# A nanobody against a chlamydial DUF4168 protein

The target was a DUF4168 domain-containing protein from Chlamydiia, possibly a single domain of it. The site comprised helical surfaces and a loop near the N-terminus, and the binder was a 115-residue nanobody.

Target sequence: MSDVGGVGGSQPEYSPEEIRGYKKDYEKGFDLFQRAFHAYNQPKVEEHKKEQLKKVMHEALNIMNETASIALKKDKLADEERLSNDYAAFVQNPTEENQKKVQSDLESLK

Starting nanobody: QVQLQESGGGLVQAGGSLRLSCAVSGITFNNYSMYWYRQAPGKQRELVAIIYSAGFTRYADSAKGRFTISRDNTKNTVYLQMDNLKPEDTAVYYCNARQNGVEYWGQGTQVTVSS

Here is the predicted structure of the unmutated complex.
């Protein structure tokens, strides 16, 4: 299947410069997600603002998910996947229990 | 069946411009981050630009200020606008689509910059 373009592309995909760039992108996403999650869970937040913060969290998590395999050490990748799953559950059912799971996942990724 | 088809390459004089396109089918395009790589003869393939599914962009140092990556999700297409081209930009340019470690590559389009 990948018979044509793959022959010349067997070199490592990422230079040290590229890896540093992906790490910075991951860190930006993590910071943005964490800040938006904190703001989302403040008392008396308007529903319109909650919707905006949810969009921010989705976007931040997408960047994190796309860069995690390059930016994170191997033993952190499972923690990253768990955050994605726990966030999805929190959005569907924003209980205190589900909120605590997301917060714990964020702490494990620091 | 996933297909990425680059177009827009060719021969251009130094200082000129080209716009590359990569049309994508067979995936949910909006969910994929899109990449442009290039490879000159005898060199390793190198990243040129990224546009993440969320719209955030990043450029290699060699491309900053001259190249612009963009996407049109209604046409399932990613673009690379290349301005002020230099002979060292001569390479085969590849688009790449990636989501959660799954990636697809196009076949490449040749860009040749004459001095």

All structures were modeled, so every effect on binding was a prediction rather than a measurement. Residues were numbered sequentially along each chain, without an antibody numbering scheme. Each step made substitutions in the incumbent, the best nanobody up to that point.

## The CDR loops and the target's helices

The first step was R58->N in CDR2. The starting design had no reliable pose, so no partners could be assigned to the arginine. Against the incumbent, the substitution was predicted to leave a poorer binder. The variant also lacked a reliable pose, leaving no contacts to explain the difference.

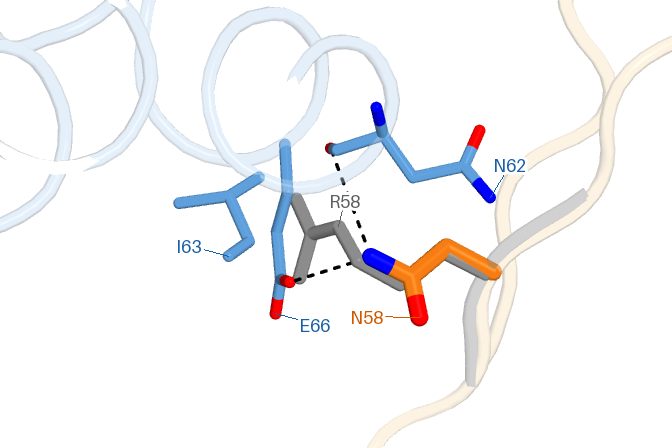
R58->N near target N62, I63 and E66, with the old binder laid onto the new pose, the old side chain gray, the new one orange and target residues blue. Only one of the repeated predictions is pictured each time, with dashes for its possible hydrogen bonds; the text goes by what most predictions agree on, which may be fewer bonds.

N30->S shortened a CDR1 side chain whose contacts were likewise unknown. Computationally, this binder compared favorably with the incumbent and replaced it. The model now settled into a pose, but the serine had no consistent partner, so any benefit was presumably indirect.

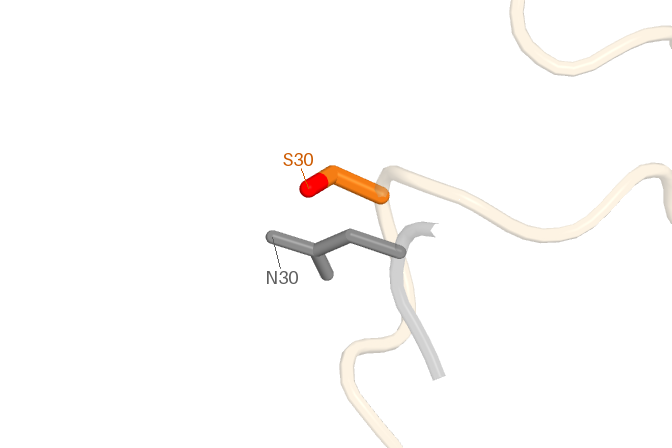
N30->S, with no target residue close enough to be drawn.

F56->H altered a CDR2 ring that rested on target I63. It was a predicted loss for binding. The pose became uncertain, perhaps because the smaller, more polar histidine made a poor neighbor for isoleucine.

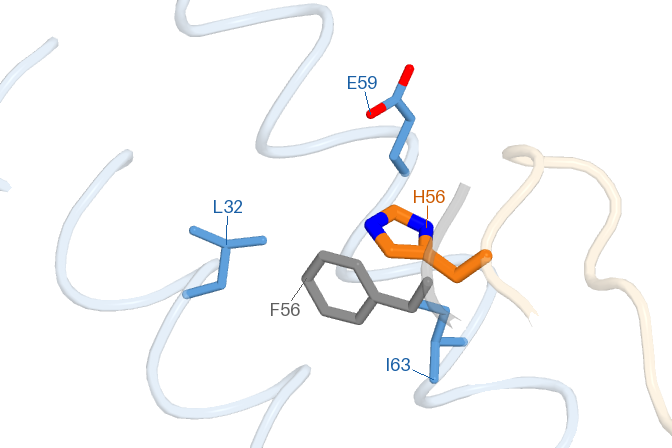
F56->H with target L32, E59 and I63.

The next step combined Y35->R, R98->G, G101->S and E103->S. Y35 had packed against target Y22 and R98 had hydrogen-bonded to it, while the other two had no lasting contacts. The set was predicted to leave binding about unchanged, and the incumbent stayed. In a shifted pose, R35 hydrogen-bonded to Y22, G98 lost touch, and S103 reached the target loop at S10 and P12. New contacts may simply have offset old ones.

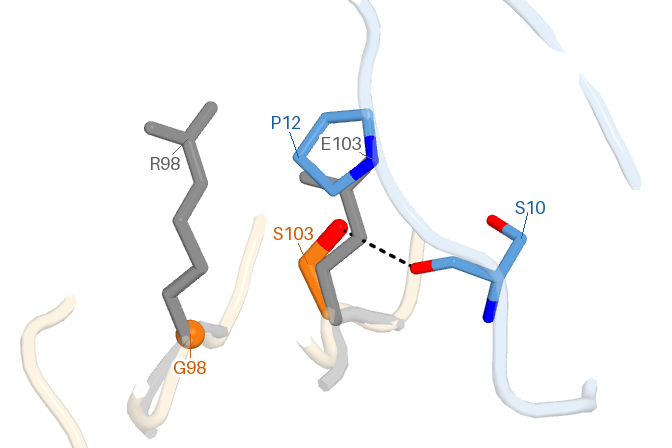
E103->S and R98->G with target S10 and P12, the old binder laid onto the new pose.

## CDR2 and its neighbors

A54->G removed a methyl group that lay against target E59. Computationally, this binder compared very favorably with the incumbent and took its place. The glycine only grazed E59 and target N62, but neighboring binder S53 gained backbone and side-chain hydrogen bonds to N62. In this background, extra room or flexibility probably let the loop settle.

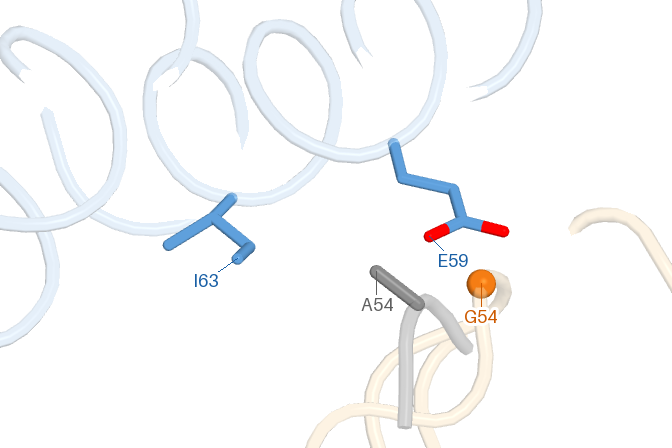
A54->G with target E59 and I63.

R58->I replaced an arginine that lay over target G21 and D25 and formed a salt bridge with D25. It was a large predicted loss for binding. No dependable pose remained. Isoleucine, like the earlier asparagine, lacked the reach and positive charge that probably suited the aspartate.

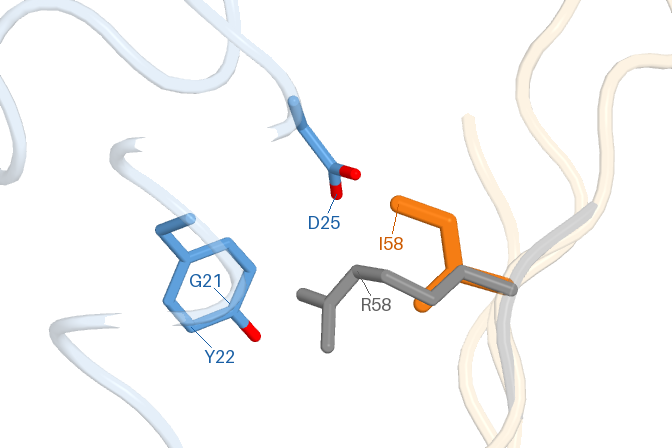
R58->I with target G21, Y22 and D25, the variant laid onto the earlier design's pose.

Y35->I, G54->A, F56->Y and T57->I came together. Y35 had packed on target Y22, G54 had brushed E59 and N62, F56 had rested on K28 and I63, and T57 had no steady partner. The set was predicted to leave a better binder and became the incumbent.

The pose shifted. I35 only skimmed Y22, Y56 kept the phenylalanine's partners, and I57 remained out of contact. A54 packed on E59 and N62, with a backbone hydrogen bond to N62, while binder S53 lost its own. Framework R45 engaged target E13 and E18, and binder D61 no longer lay close to like-charged target E17. No substitution could be credited alone, but alanine's return suggested that glycine's advantage depended on context.

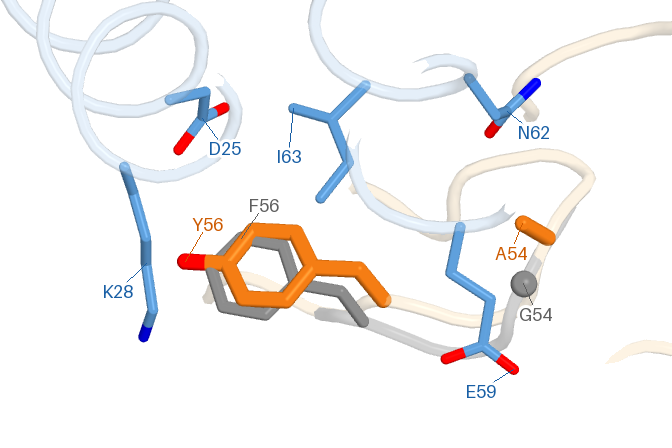
F56->Y and G54->A with target D25, K28, E59, N62 and I63.

I35->Y, Y52->W, A54->W and G101->Y enlarged four side chains. Y52 had hydrogen-bonded to target D25 and packed against D25, I63, E66 and T67. A54 had sat on E59 and N62, while I35 and G101 had grazed Y22 and S69, respectively. Computationally, the variant bound very unfavorably compared with the incumbent. Its pose was unresolved, plausibly through crowding, though no single substitution could be blamed.

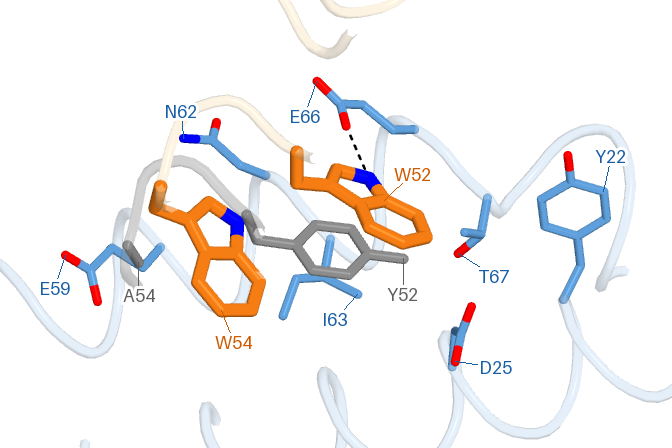
Y52->W and A54->W with target Y22, D25, E59, N62, I63, E66 and T67.

S53->Y replaced a serine hydrogen-bonded to target N62. It was a predicted loss for binding. The tyrosine packed on N62 and hydrogen-bonded to target H58 instead, and binder R98 gained a bond to target Y14. These additions apparently did not make up for a small hydroxyl group placed directly at N62.

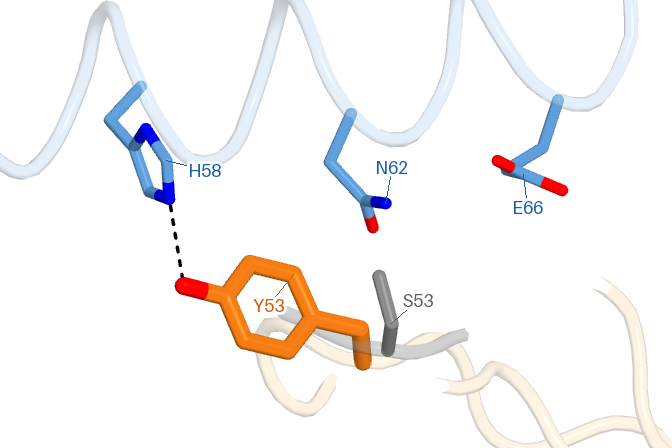
S53->Y with target H58, N62 and E66.

A54->K and R58->Y changed the residues facing target E59 and N62, and G21 and D25, respectively. Against the incumbent, the pair was predicted to leave a much poorer binder. The model gave no trustworthy pose. Lysine may have been too long despite the nearby glutamate, and tyrosine could not preserve the D25 salt bridge.

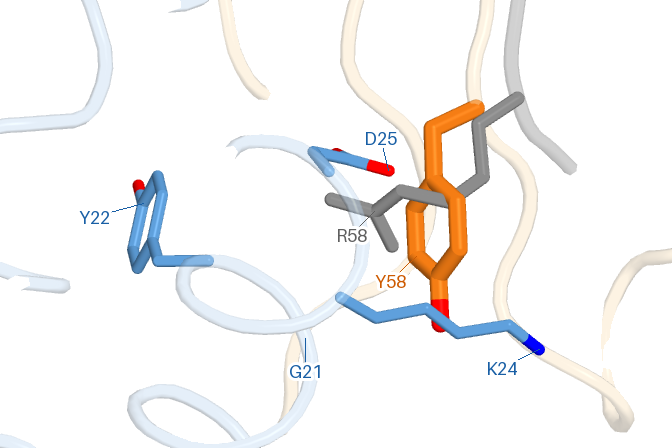
R58->Y with target G21, Y22, K24 and D25.

Y52->T removed the ring spanning target D25, I63, E66 and T67. Computationally, this binder compared very unfavorably with the incumbent. It could not be placed with confidence. Threonine retained a hydroxyl group but was probably too short to reach D25 or fill the space between the helices.

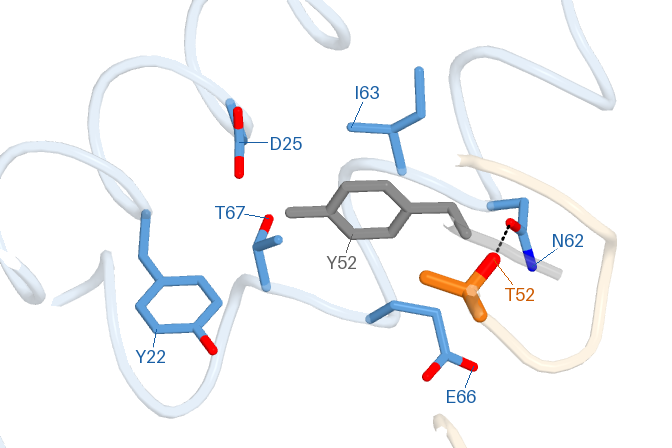
Y52->T with target Y22, D25, N62, I63, E66 and T67.

I50->V and Y56->L trimmed a residue that brushed target Y22 and another that lay on K28 and I63. Together they were a predicted loss for binding. V50 lost contact, and L56 kept I63 but not K28. Reduced packing at either position could have been responsible.

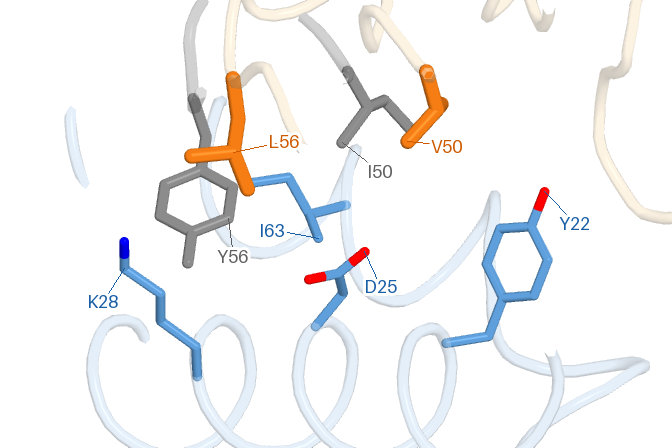
Y56->L and I50->V with target Y22, D25, K28 and I63.

## CDR3, CDR2 and the surface between them

The following step combined S53->G, A54->T, Y56->L and G101->A. S53 and A54 had hydrogen-bonded to target N62, Y56 had covered K28 and I63, and G101 had skimmed S69. The set was predicted to leave a much poorer binder than the incumbent. In a shifted pose, G53 barely reached N62, T54 packed on E59 and I63, L56 again missed K28, and A101 still skimmed S69. Binder R45 also lost its bond to target E13. Losing the hydrogen bonds to N62 probably contributed.

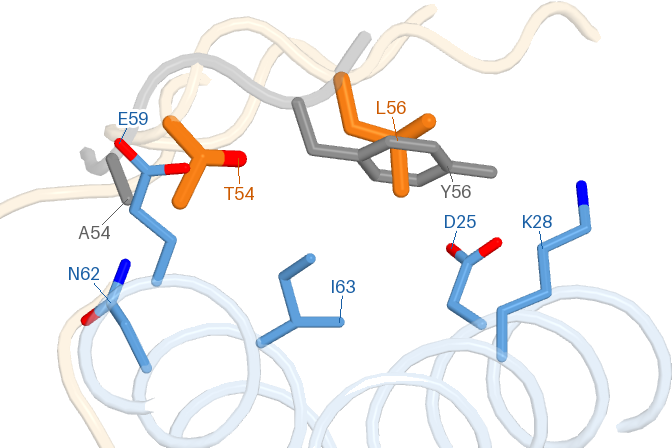
A54->T and Y56->L with target D25, K28, E59, N62 and I63.

R98->K and N100->R both lay in CDR3. R98 had packed on target Y22 and hydrogen-bonded to the E66 backbone, while N100 had only brushed N65 and E66. Computationally, this binder compared favorably with the incumbent and succeeded it. K98 kept the backbone bond but gave up Y22. R100 packed on N65, bonded to E66 through its own backbone, and formed salt bridges with target E80 and E81. Reaching that acidic patch was the likely benefit, although neither substitution was tested alone.

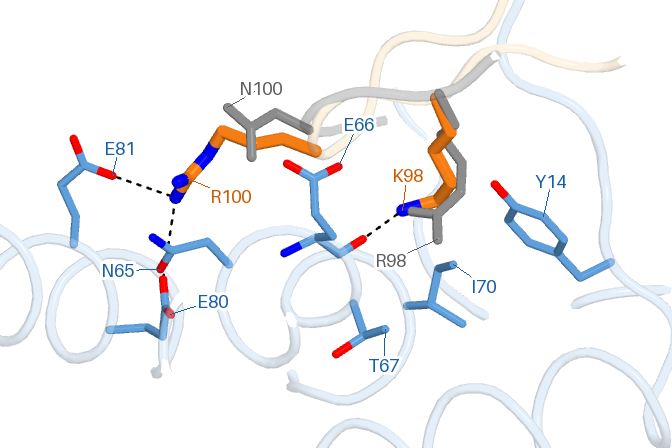
R98->K and N100->R with target Y14, N65, E66, T67, I70, E80 and E81.

Y52->V, A54->Q, R58->T and K98->H were made together. Y52 and R58 had engaged target D25, A54 had rested on E59 and N62, and K98 had bonded to the E66 backbone. The set was a large predicted loss for binding. No credible pose emerged, consistent with the earlier losses on replacing Y52 or R58 alone.

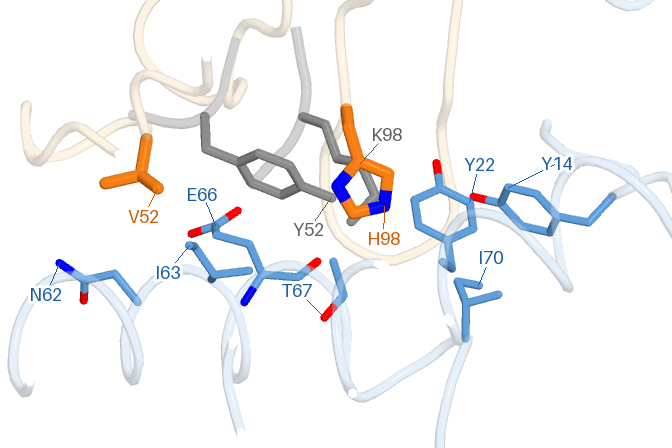
Y52->V and K98->H with target Y14, Y22, N62, I63, E66, T67 and I70.

K98->N and G101->Y changed the lysine bonded to the target's E66 backbone and a glycine that grazed target Q11. Against the incumbent, the pair was predicted to leave a poorer binder. N98 preserved the bond, Y101 lightly touched target E81, and binder I50 and S53 gained contacts with Y22 and E66, respectively. However, binder R100 lost its packing on N65 and its backbone bond to E66, suggesting that its neighbors had disturbed it.

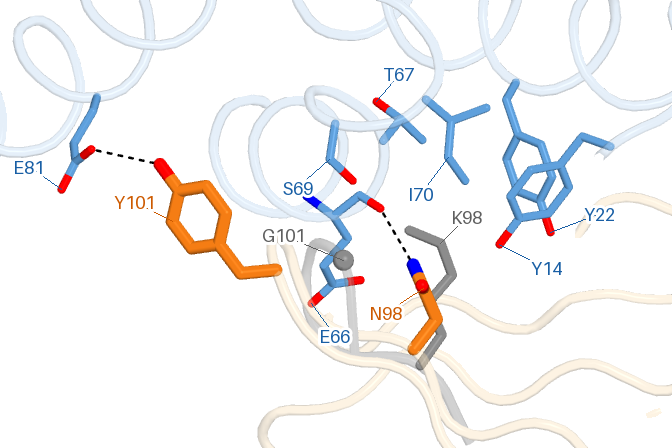
K98->N and G101->Y with target Y14, Y22, E66, T67, S69, I70 and E81.

I50->F enlarged a residue that just reached target Y22. Computationally, this binder compared very unfavorably with the incumbent. The new ring did pack on Y22, but binder R45 lost its hydrogen bond to the target's E13 backbone. The added bulk may have kept the framework from seating properly.

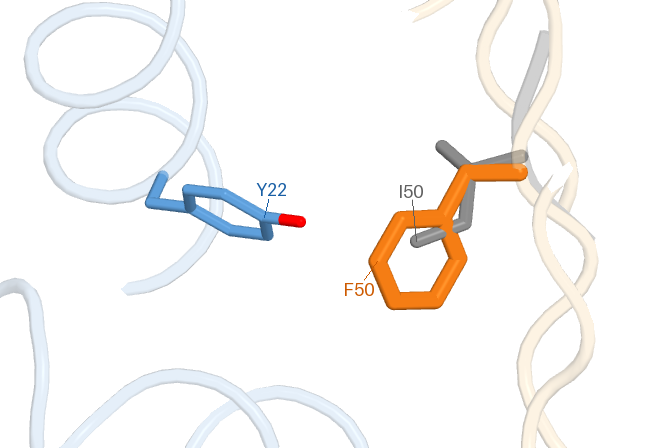
I50->F with target Y22.

## The assembled interface

The best design was the one produced by R98->K and N100->R. It also carried N30->S, Y35->I, F56->Y and T57->I, with position 54 back at alanine. Its interface was modeled with confidence, and it was predicted to bind far better than the start.

Final nanobody: QVQLQESGGGLVQAGGSLRLSCAVSGITFSNYSMIWYRQAPGKQRELVAIIYSAGYIRYADSAKGRFTISRDNTKNTVYLQMDNLKPEDTAVYYCNAKQRGVEYWGQGTQVTVSS

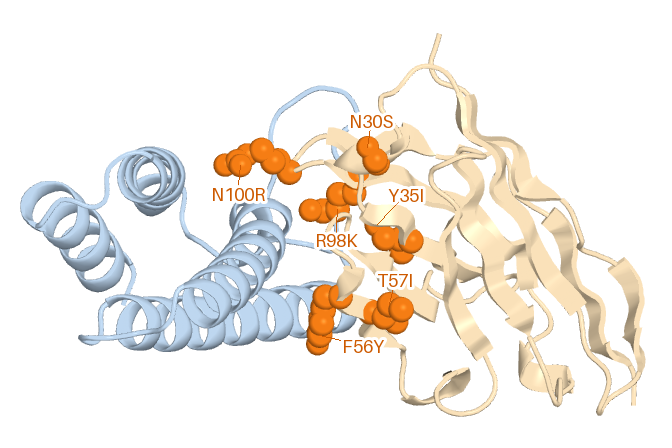
The final complex, with the target pale blue, the binder pale orange and side chains that differ from the start as orange spheres.

The predictions favored a CDR2 with tyrosine at 52 and arginine at 58, both engaging target D25, and a phenylalanine or tyrosine at 56 covering target K28 and I63. Near target N62, they favored serine at 53 and glycine or alanine at 54. In CDR3, they favored lysine at 98 against the target's E66 backbone, together with arginine at 100 facing E80 and E81. Binder Y37, Q44, R45, L47, E103 and W105 completed the modeled interface along the target's P12 to Y22 stretch, though only E103 among them was varied.

The predictions disfavored removing the ring at 52 or the charge at 58, placing histidine at 56, and adding bulk at 50, 53 or, less certainly, 54. At 50 and 53, a larger side chain made new contacts and still gave weaker predicted binding.